The target is the H15 domain of mouse histone H1.9: RKPTMSYVILKTLADKRVHNCVSLATLKKAVSITGYNMTHNTWRFKRVLQNLLDKGMIMHVTCCKGASGSLCLCK

We start from this antibody Fv, with VH and VL each numbered sequentially: VH: QVQLVQSGAEVKKPGASVKVSCKASGYTFTNYAIHWVRQAPGQGLEWMGYIDLLLGEIKYNEKFKGKATMTSDTSASTAYMELSSLRSDDTAVYYCARALSIFTSTLAYWGQGTTVTVSS VL: DIVMTQSPSTLSASVGDRVTITCKASQSIDIYLAWYQQKPGKAPKLLISDASKLQSGVPSRFSGSGSGTEFTLTISSLQPDDFATYFCQQYNSELATFGQGTKLEIK

Co-folded model of the target and the binder:
Amino acid sequence: RKPTMSYVILKTLADKRVHNCVSLATLKKAVSITGYNMTHNTWRFKRVLQNLLDKGMIMHVTCCKGASGSLCLCK
Amino acid sequence: QVQLVQSGAEVKKPGASVKVSCKASGYTFTNYAIHWVRQAPGQGLEWMGYIDLLLGEIKYNEKFKGKATMTSDTSASTAYMELSSLRSDDTAVYYCARALSIFTSTLAYWGQGTTVTVSS
Amino acid sequence: DIVMTQSPSTLSASVGDRVTITCKASQSIDIYLAWYQQKPGKAPKLLISDASKLQSGVPSRFSGSGSGTEFTLTISSLQPDDFATYFCQQYNSELATFGQGTKLEIK
Repeated sequence: RKPTMSYVILKTLADKRVHNCVSLATLKKAVSITGYNMTHNTWRFKRVLQNLLDKGMIMHVTCCKGASGSLCLCK
Repeated sequence: QVQLVQSGAEVKKPGASVKVSCKASGYTFTNYAIHWVRQAPGQGLEWMGYIDLLLGEIKYNEKFKGKATMTSDTSASTAYMELSSLRSDDTAVYYCARALSIFTSTLAYWGQGTTVTVSS
Repeated sequence: DIVMTQSPSTLSASVGDRVTITCKASQSIDIYLAWYQQKPGKAPKLLISDASKLQSGVPSRFSGSGSGTEFTLTISSLQPDDFATYFCQQYNSELATFGQGTKLEIK
């Protein structure tokens, strides 16, 4: 069974071998690799991200000019 | 604070086009979607679509596909909406609005509106 | 498309009255509903998000409730400043839709 988007996002951000903050593109790719069709699930991905932000489980920062336009997500 | 300032009122003849601007300030422009909402005289609110630079998305209400074109100029922190082939029933106030949160479509910050009048 | 139907279309009430406006969705939208207030010549103002979350600066006499397909906006004690048209909006998909509006008139 594939893990939830929420779990994949939090696990990706908790990976000690990656910076604590990652681009939105990196998170979307991580979710896509677990088997989600991101063409049909982008709105759900946004919903999950917003819920995690609202709960204080993740935060956003301005990263240097990166792949997703300067927004990064952090644990 | 967050502010959206729209271009001034326009009077157009049928068949012309119009481009409404929406200049944003007080936040990081590319982090939040800009939505467009119209309101015909004496009528309710109609959602037209959004431009989301963070995810590279533009979504239109099907009713306005082919009528409206949404663009932006990131260096000027400005969103644009162009209406083509204007008809009298395109007469309305057009609002731009910014979402409350990065990944939601609730509309917390609104421009003052731009009146577009289409008459012979 | 998700259709949002408001009732009533027009509501007349007196200062001090408890007022309820209803919004129905054609399919479940979970809690993803917002309420807006609009006065003539002005842009709409966000009152409530996520069905019941009161926005900063909105008087506590406003409240929202509901989930799924039926939602209500309640004004517990109507004030003169509350004359306006009220709109609901769903955002349970990438496409948003508004209800047709409810005009609140004071007697």

All structures and outcomes here are computed predictions, untested by experiment.

## Step 1: VL Y32W

With VL Y32W, the modelled complex is likely no tighter or looser than with the parent, our best design so far. Either ring rests against target R47, although VL N92 loses its hydrogen bond to that arginine.

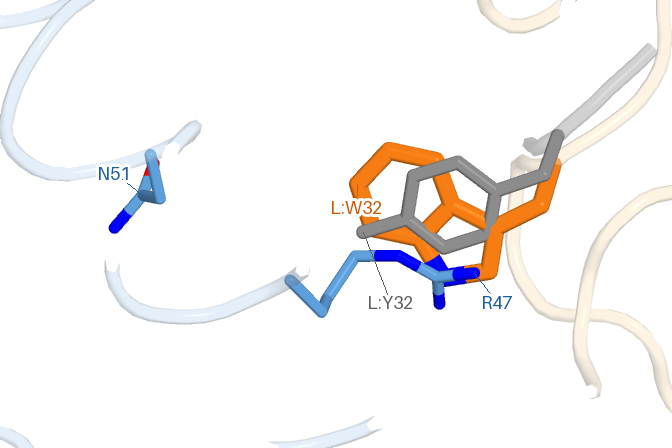
VL Y32W, with the old side chain gray, the new one orange, and target R47 and N51 blue. These views use one predicted model apiece and draw its polar contacts as dashes; a bond that most other predictions lack is treated as absent in the text.

## Step 2: VH Y50D, VL E94M

Pairing VH Y50D with VL E94M gives no predicted change in affinity. Target K46 loses its hydrogen bond to VH Y50 and its salt bridge to VH E57, while the methionine finds target H40. Losses and gains may cancel.

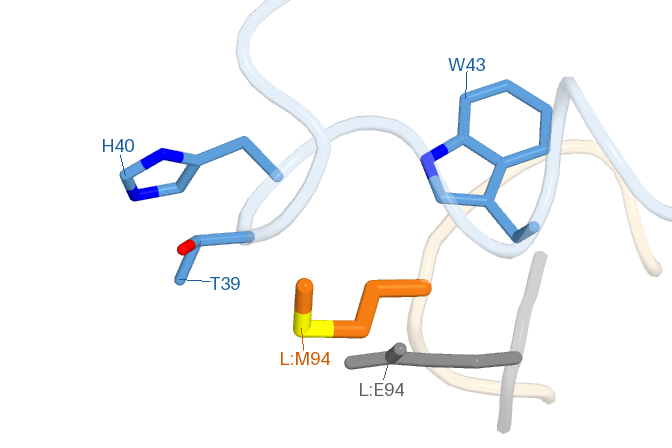
VL E94M beside target T39, H40 and W43.

## Step 3: VH L54A, VH S101K

The variant with VH L54A and S101K is predicted to bind more strongly, and it becomes the parent. Alanine largely gives up the leucine's contacts with target L24 and L71. Lysine keeps the serine's contact with target Q50 and adds a salt bridge to target D54, which no longer sits close to the like charge of VL D50. Better charge pairing is a plausible reason, but we cannot separate the two substitutions.

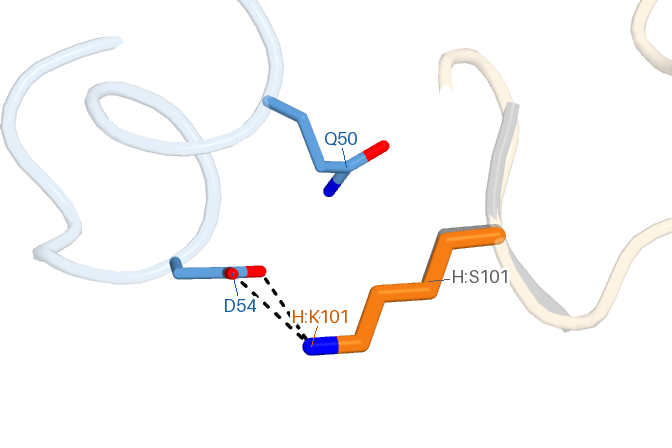
VH S101K with target Q50 and D54.

## Step 4: VL N92L

VL N92L is expected to leave the complex about as tight as the parent's. Asparagine hydrogen-bonds to target R47; leucine does so through its backbone and also leans on target W43, to no apparent benefit.

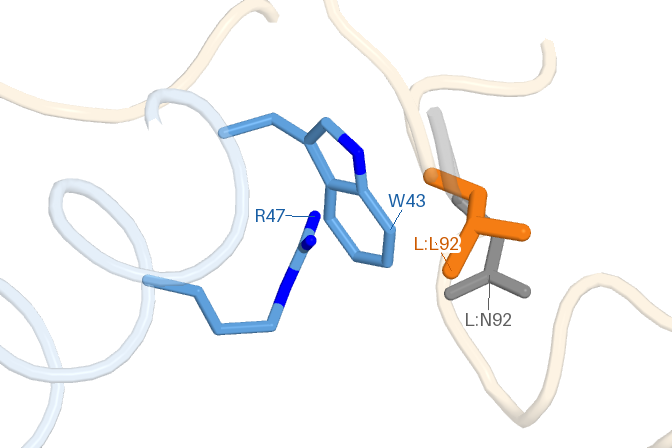
VL N92L near target W43 and R47.

## Step 5: VH F103T, VL N92I

VH F103T with VL N92I brings a large predicted loss in affinity. In the parent, VH F103 nestles among target L24, K46, L49, Q50, L53 and L71, and VL N92 bonds to target R47. The variant cannot be placed reliably on the target, so we have no new contacts to read. A small, polar threonine probably cannot fill that leucine-rich pocket, though the VL substitution may contribute.

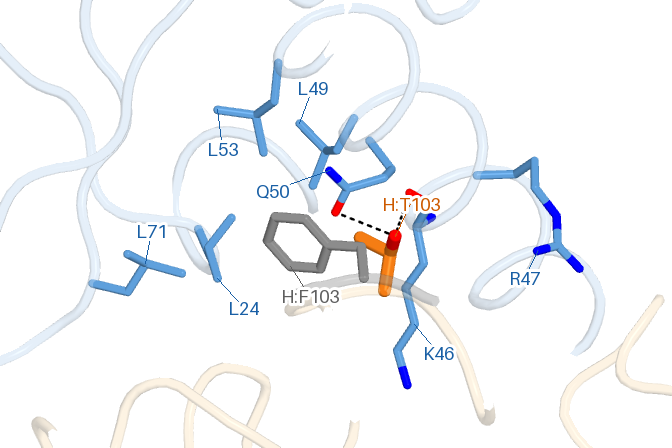
VH F103T among target L24, L49, L53 and L71.

## Step 6: VH L55F

We expect the VH L55F variant to bind more weakly than the parent. The ring keeps the leucine's contacts with target L24 and K46 and adds target F45. But VH I102 and F103 both lose target L71, and VL Y91 loses its backbone hydrogen bond to target R47. The extra bulk seems to unsettle the surrounding interface.

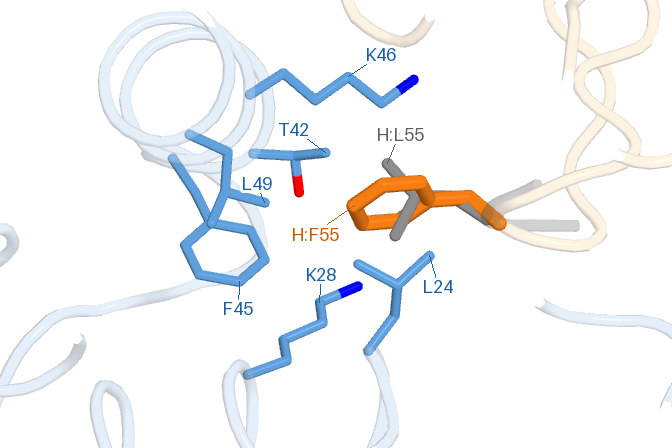
VH L55F beside target L24, F45 and K46.

## Step 7: VH I102L, VL N92D

The complex bearing VH I102L and VL N92D is predicted to be slightly tighter, so we carry both forward. Leucine, like isoleucine, lies against target H60 and L71 and makes a backbone hydrogen bond to target Q50. Aspartate offers target R47 a salt bridge that neutral asparagine cannot. The small gain could come from that charge or from the leucine's shape.

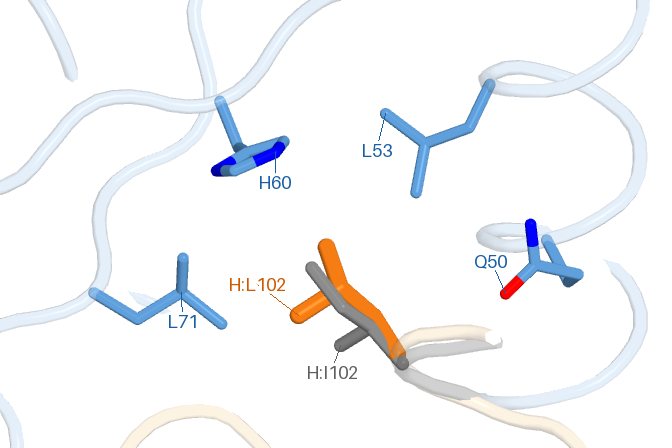
VH I102L with target Q50, L53, H60 and L71.

## Step 8: VL S93Y

For VL S93Y, the prediction is unchanged affinity. Serine has no lasting contact, whereas tyrosine reaches target W43. Meanwhile VH F103 loses its packing against target Q50, perhaps offsetting the addition.

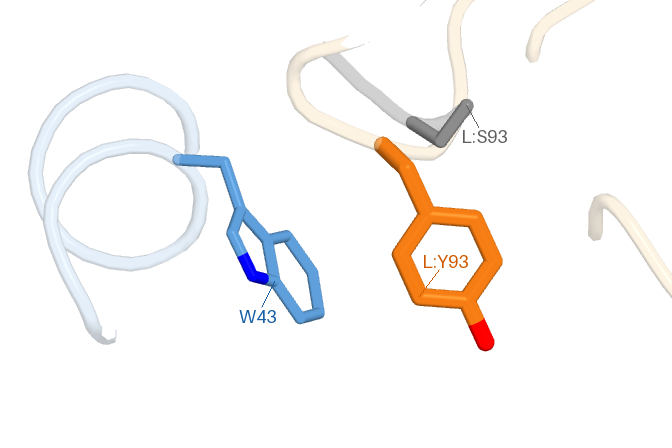
VL S93Y next to target W43.

## Step 9: VL Y32A, VL Y91F

The variant with VL Y32A and Y91F is expected to bind on par with the parent. Target R47 loses both the ring of VL Y32 and the backbone hydrogen bond from VL Y91. Either these matter little, or new VH hydrogen bonds to target K28 and the backbone of target L71 compensate.

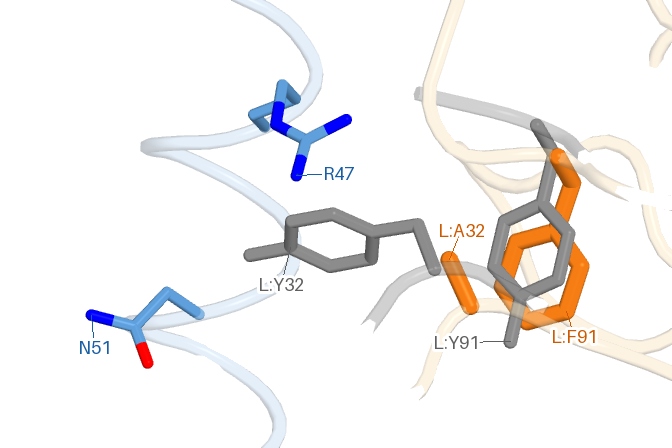
VL Y91F and Y32A with target R47 and N51.

## Step 10: VH A54L, VL D92N

With VH A54L and VL D92N, two returns to starting residues, the modelled complex is likely as tight as before. Leucine regains target L24 and L71, but VH L55 loses the former and VH F103 the latter, so the packing is mostly redistributed. The salt bridge to target R47 gives way to a hydrogen bond, suggesting that this charge pair is optional.

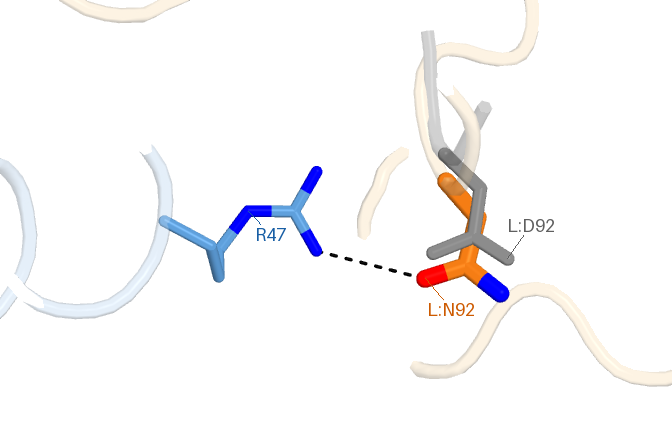
VL D92N beside target R47.

## Step 11: VH A54T, VH F103W

VH A54T with VH F103W yields no computed change in affinity. Threonine meets target L71, which alanine only grazes. Tryptophan keeps all the phenylalanine's contacts and extends to target L73. The pocket apparently has room for a larger ring without rewarding it.

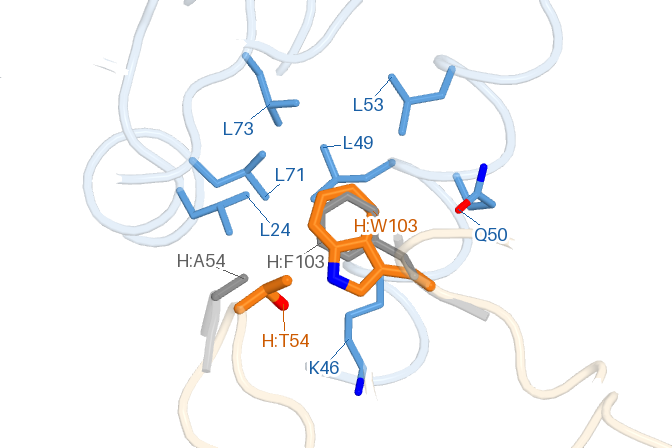
VH F103W and A54T among target L24, L49, L53, L71 and L73.

## Step 12: VH K101G, VL D92N

The variant with VH K101G and VL D92N is expected to match the parent's binding. The salt bridges to target D54 and R47 both go, while VH L102 gains target L53 and VH F103 gains target L73. That hydrophobic packing may compensate, and it cautions us against crediting step 3 to the lysine alone.

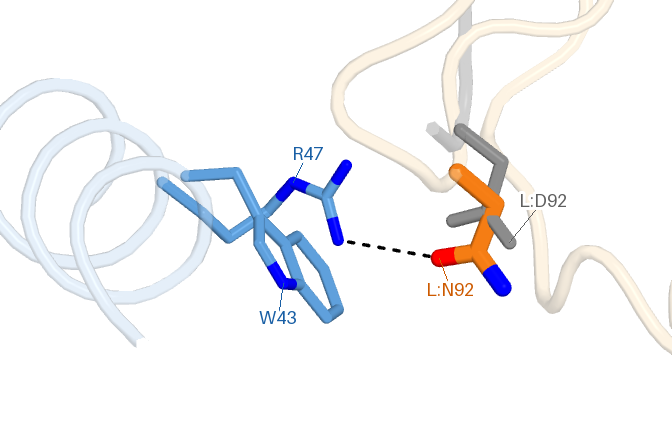
VL D92N with target W43 and R47.

## Step 13: VH T104R, VH S105V

The complex with VH T104R and S105V is predicted to be about as tight as the parent's. Where threonine just brushes target Q50, arginine packs against it, hydrogen-bonds to target N51 and pairs with target D54. Valine, like serine, stays off the target. Since VH K101 already pairs with that aspartate, a second positive charge may be redundant.

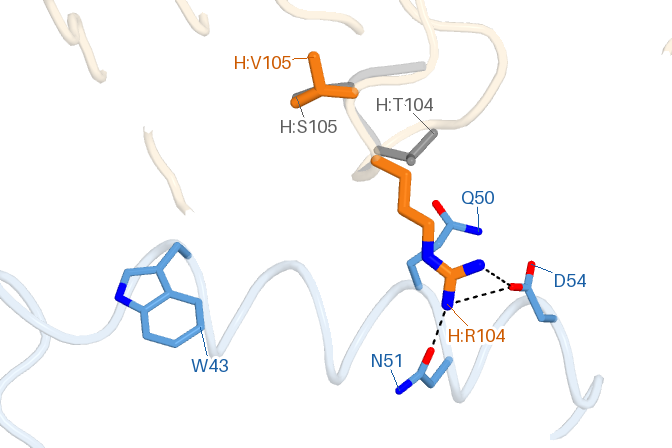
VH T104R and S105V with target W43, Q50, N51 and D54.

## Step 14: VH L55F, VH F103Y

VH L55F with VH F103Y gives a predicted loss in affinity. VH F55 adds a contact with target T42, but the new tyrosine lets go of target L24 and L71, and VH Y50 loses its bond to target K46. A hydroxyl may suit the greasy pocket poorly. Remember, though, that VH L55F alone is unfavorable in step 6.

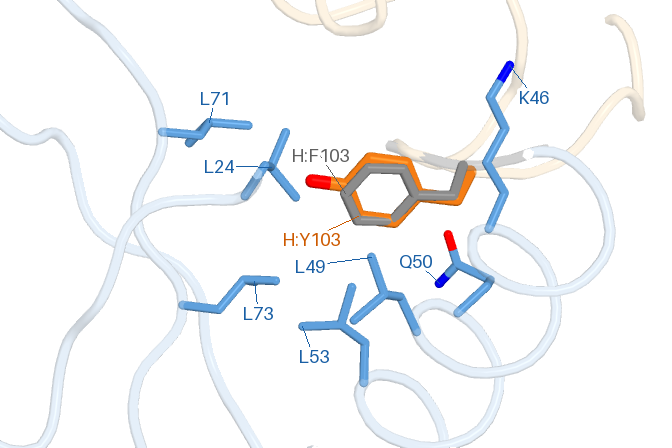
VH F103Y among target L24, L49, L53 and L71.

## Step 15: VL Y32A, VL D92N

The variant with VL Y32A and D92N is expected to bind about as well as the parent. Target R47 loses its aromatic neighbor and its salt bridge, but the asparagine holds it through side-chain and backbone hydrogen bonds, which may be enough.

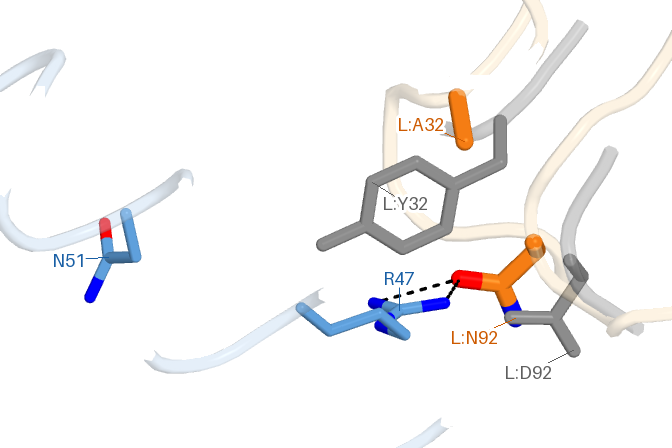
VL D92N and Y32A near target R47 and N51.

## Step 16: VH T106E

With VH T106E, the complex is predicted to be tighter, and we have a new parent. Neither threonine nor glutamate makes a persistent contact with the target, so contacts do not explain this. Longer-range attraction to a basic domain, or an effect on the shape of CDR-H3, is conceivable.

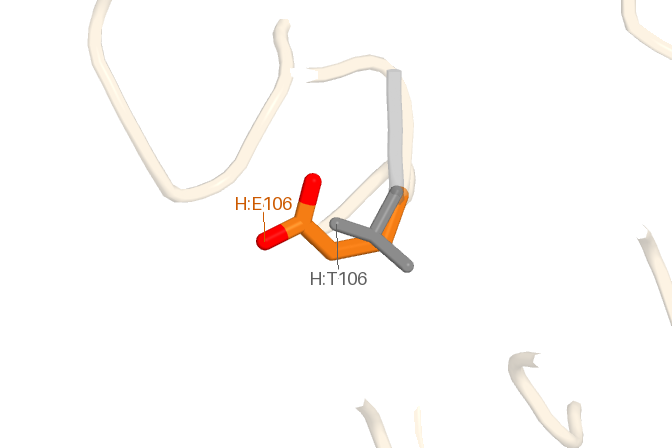
VH T106E, with no target residue near enough to draw.

## Step 17: VH N31E, VL D92A

VH N31E with VL D92A leaves predicted affinity unchanged. Glutamate stays against target L71 but trades a hydrogen bond to that residue's backbone for one to target T62. Alanine gives up the salt bridge, while its backbone bonds to target R47 and W43.

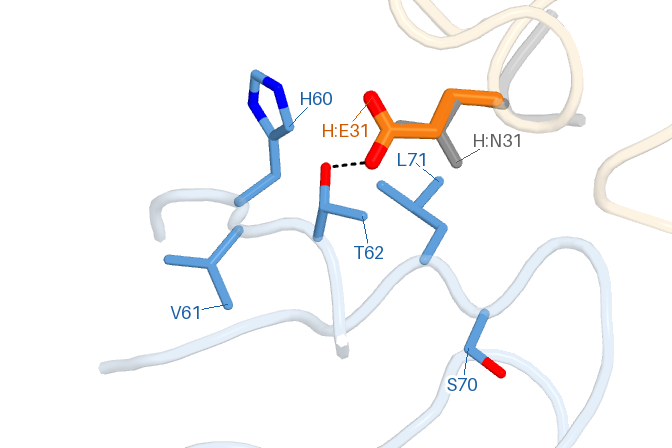
VH N31E beside target H60, T62 and L71.

## Step 18: VH L55F, VH F103Y

On the current parent, VH L55F with F103Y is expected to weaken binding slightly. VH F55 adds target F45, but the tyrosine again lacks the contacts with target L24 and L71, and VH N31 and L102 lose that second leucine too. Every variant containing VH L55F sheds packing on target L71, a possible common cause.

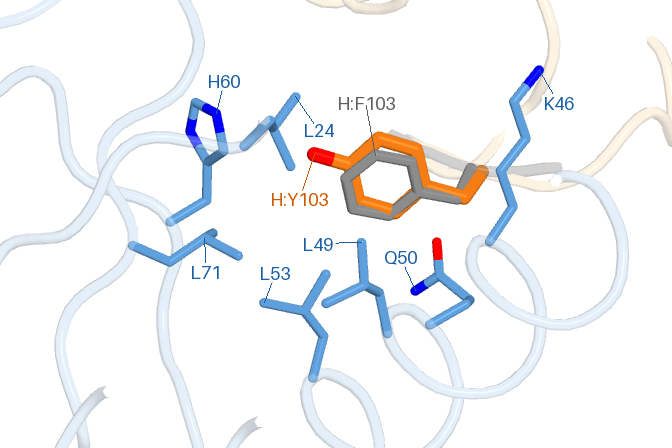
VH F103Y with target L24, L49, L53, H60 and L71.

## Step 19: VL Y32D

The modelled complex bearing VL Y32D is likely no different in strength from the parent's. Ring packing on target R47 is replaced by a salt bridge, seemingly an even trade with VL D92 already supplying a negative charge.

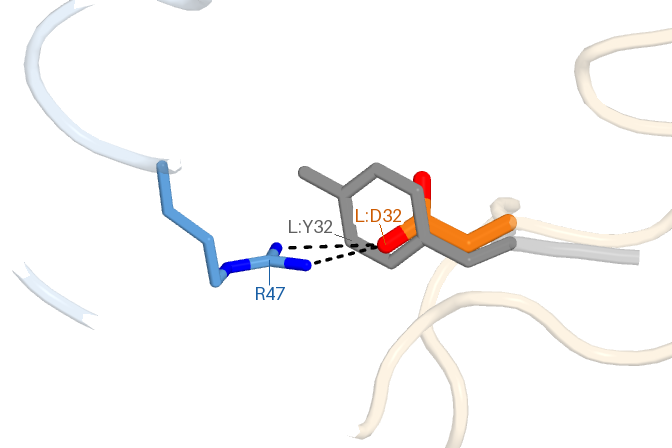
VL Y32D beside target R47.

## What the target wants

Our best design comes from step 16 and is predicted to bind far better than the start. It carries VH L54A, S101K, I102L and T106E, plus VL N92D: VH: QVQLVQSGAEVKKPGASVKVSCKASGYTFTNYAIHWVRQAPGQGLEWMGYIDLALGEIKYNEKFKGKATMTSDTSASTAYMELSSLRSDDTAVYYCARALKLFTSELAYWGQGTTVTVSS VL: DIVMTQSPSTLSASVGDRVTITCKASQSIDIYLAWYQQKPGKAPKLLISDASKLQSGVPSRFSGSGSGTEFTLTISSLQPDDFATYFCQQYDSELATFGQGTKLEIK

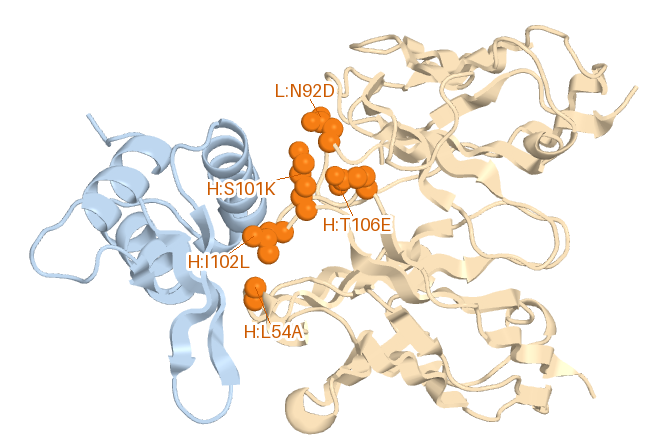
The final complex, with the target pale blue, the binder pale orange, and side chains that differ from the start as orange spheres.

So what should we take away? The predictions favor a large hydrophobic ring, phenylalanine or tryptophan, at VH 103, in the pocket lined by target L24, L49, L53 and L71. They favor aliphatic neighbors, with leucine at VH 55 and VH 102. Around this core, the best design matches charges: VH D52 and E57 meet target K46, VH K101 meets target D54, and VL D92 meets target R47. Glutamate at VH 106 helps predicted binding without any steady contact.

The VL positions we have tried are mostly forgiving, and extra contacts or salt bridges at the rim often bring no predicted benefit. What the predictions advise against is disturbing the core: phenylalanine at VH 55 and, on the evidence of paired substitutions only, threonine or possibly tyrosine at VH 103.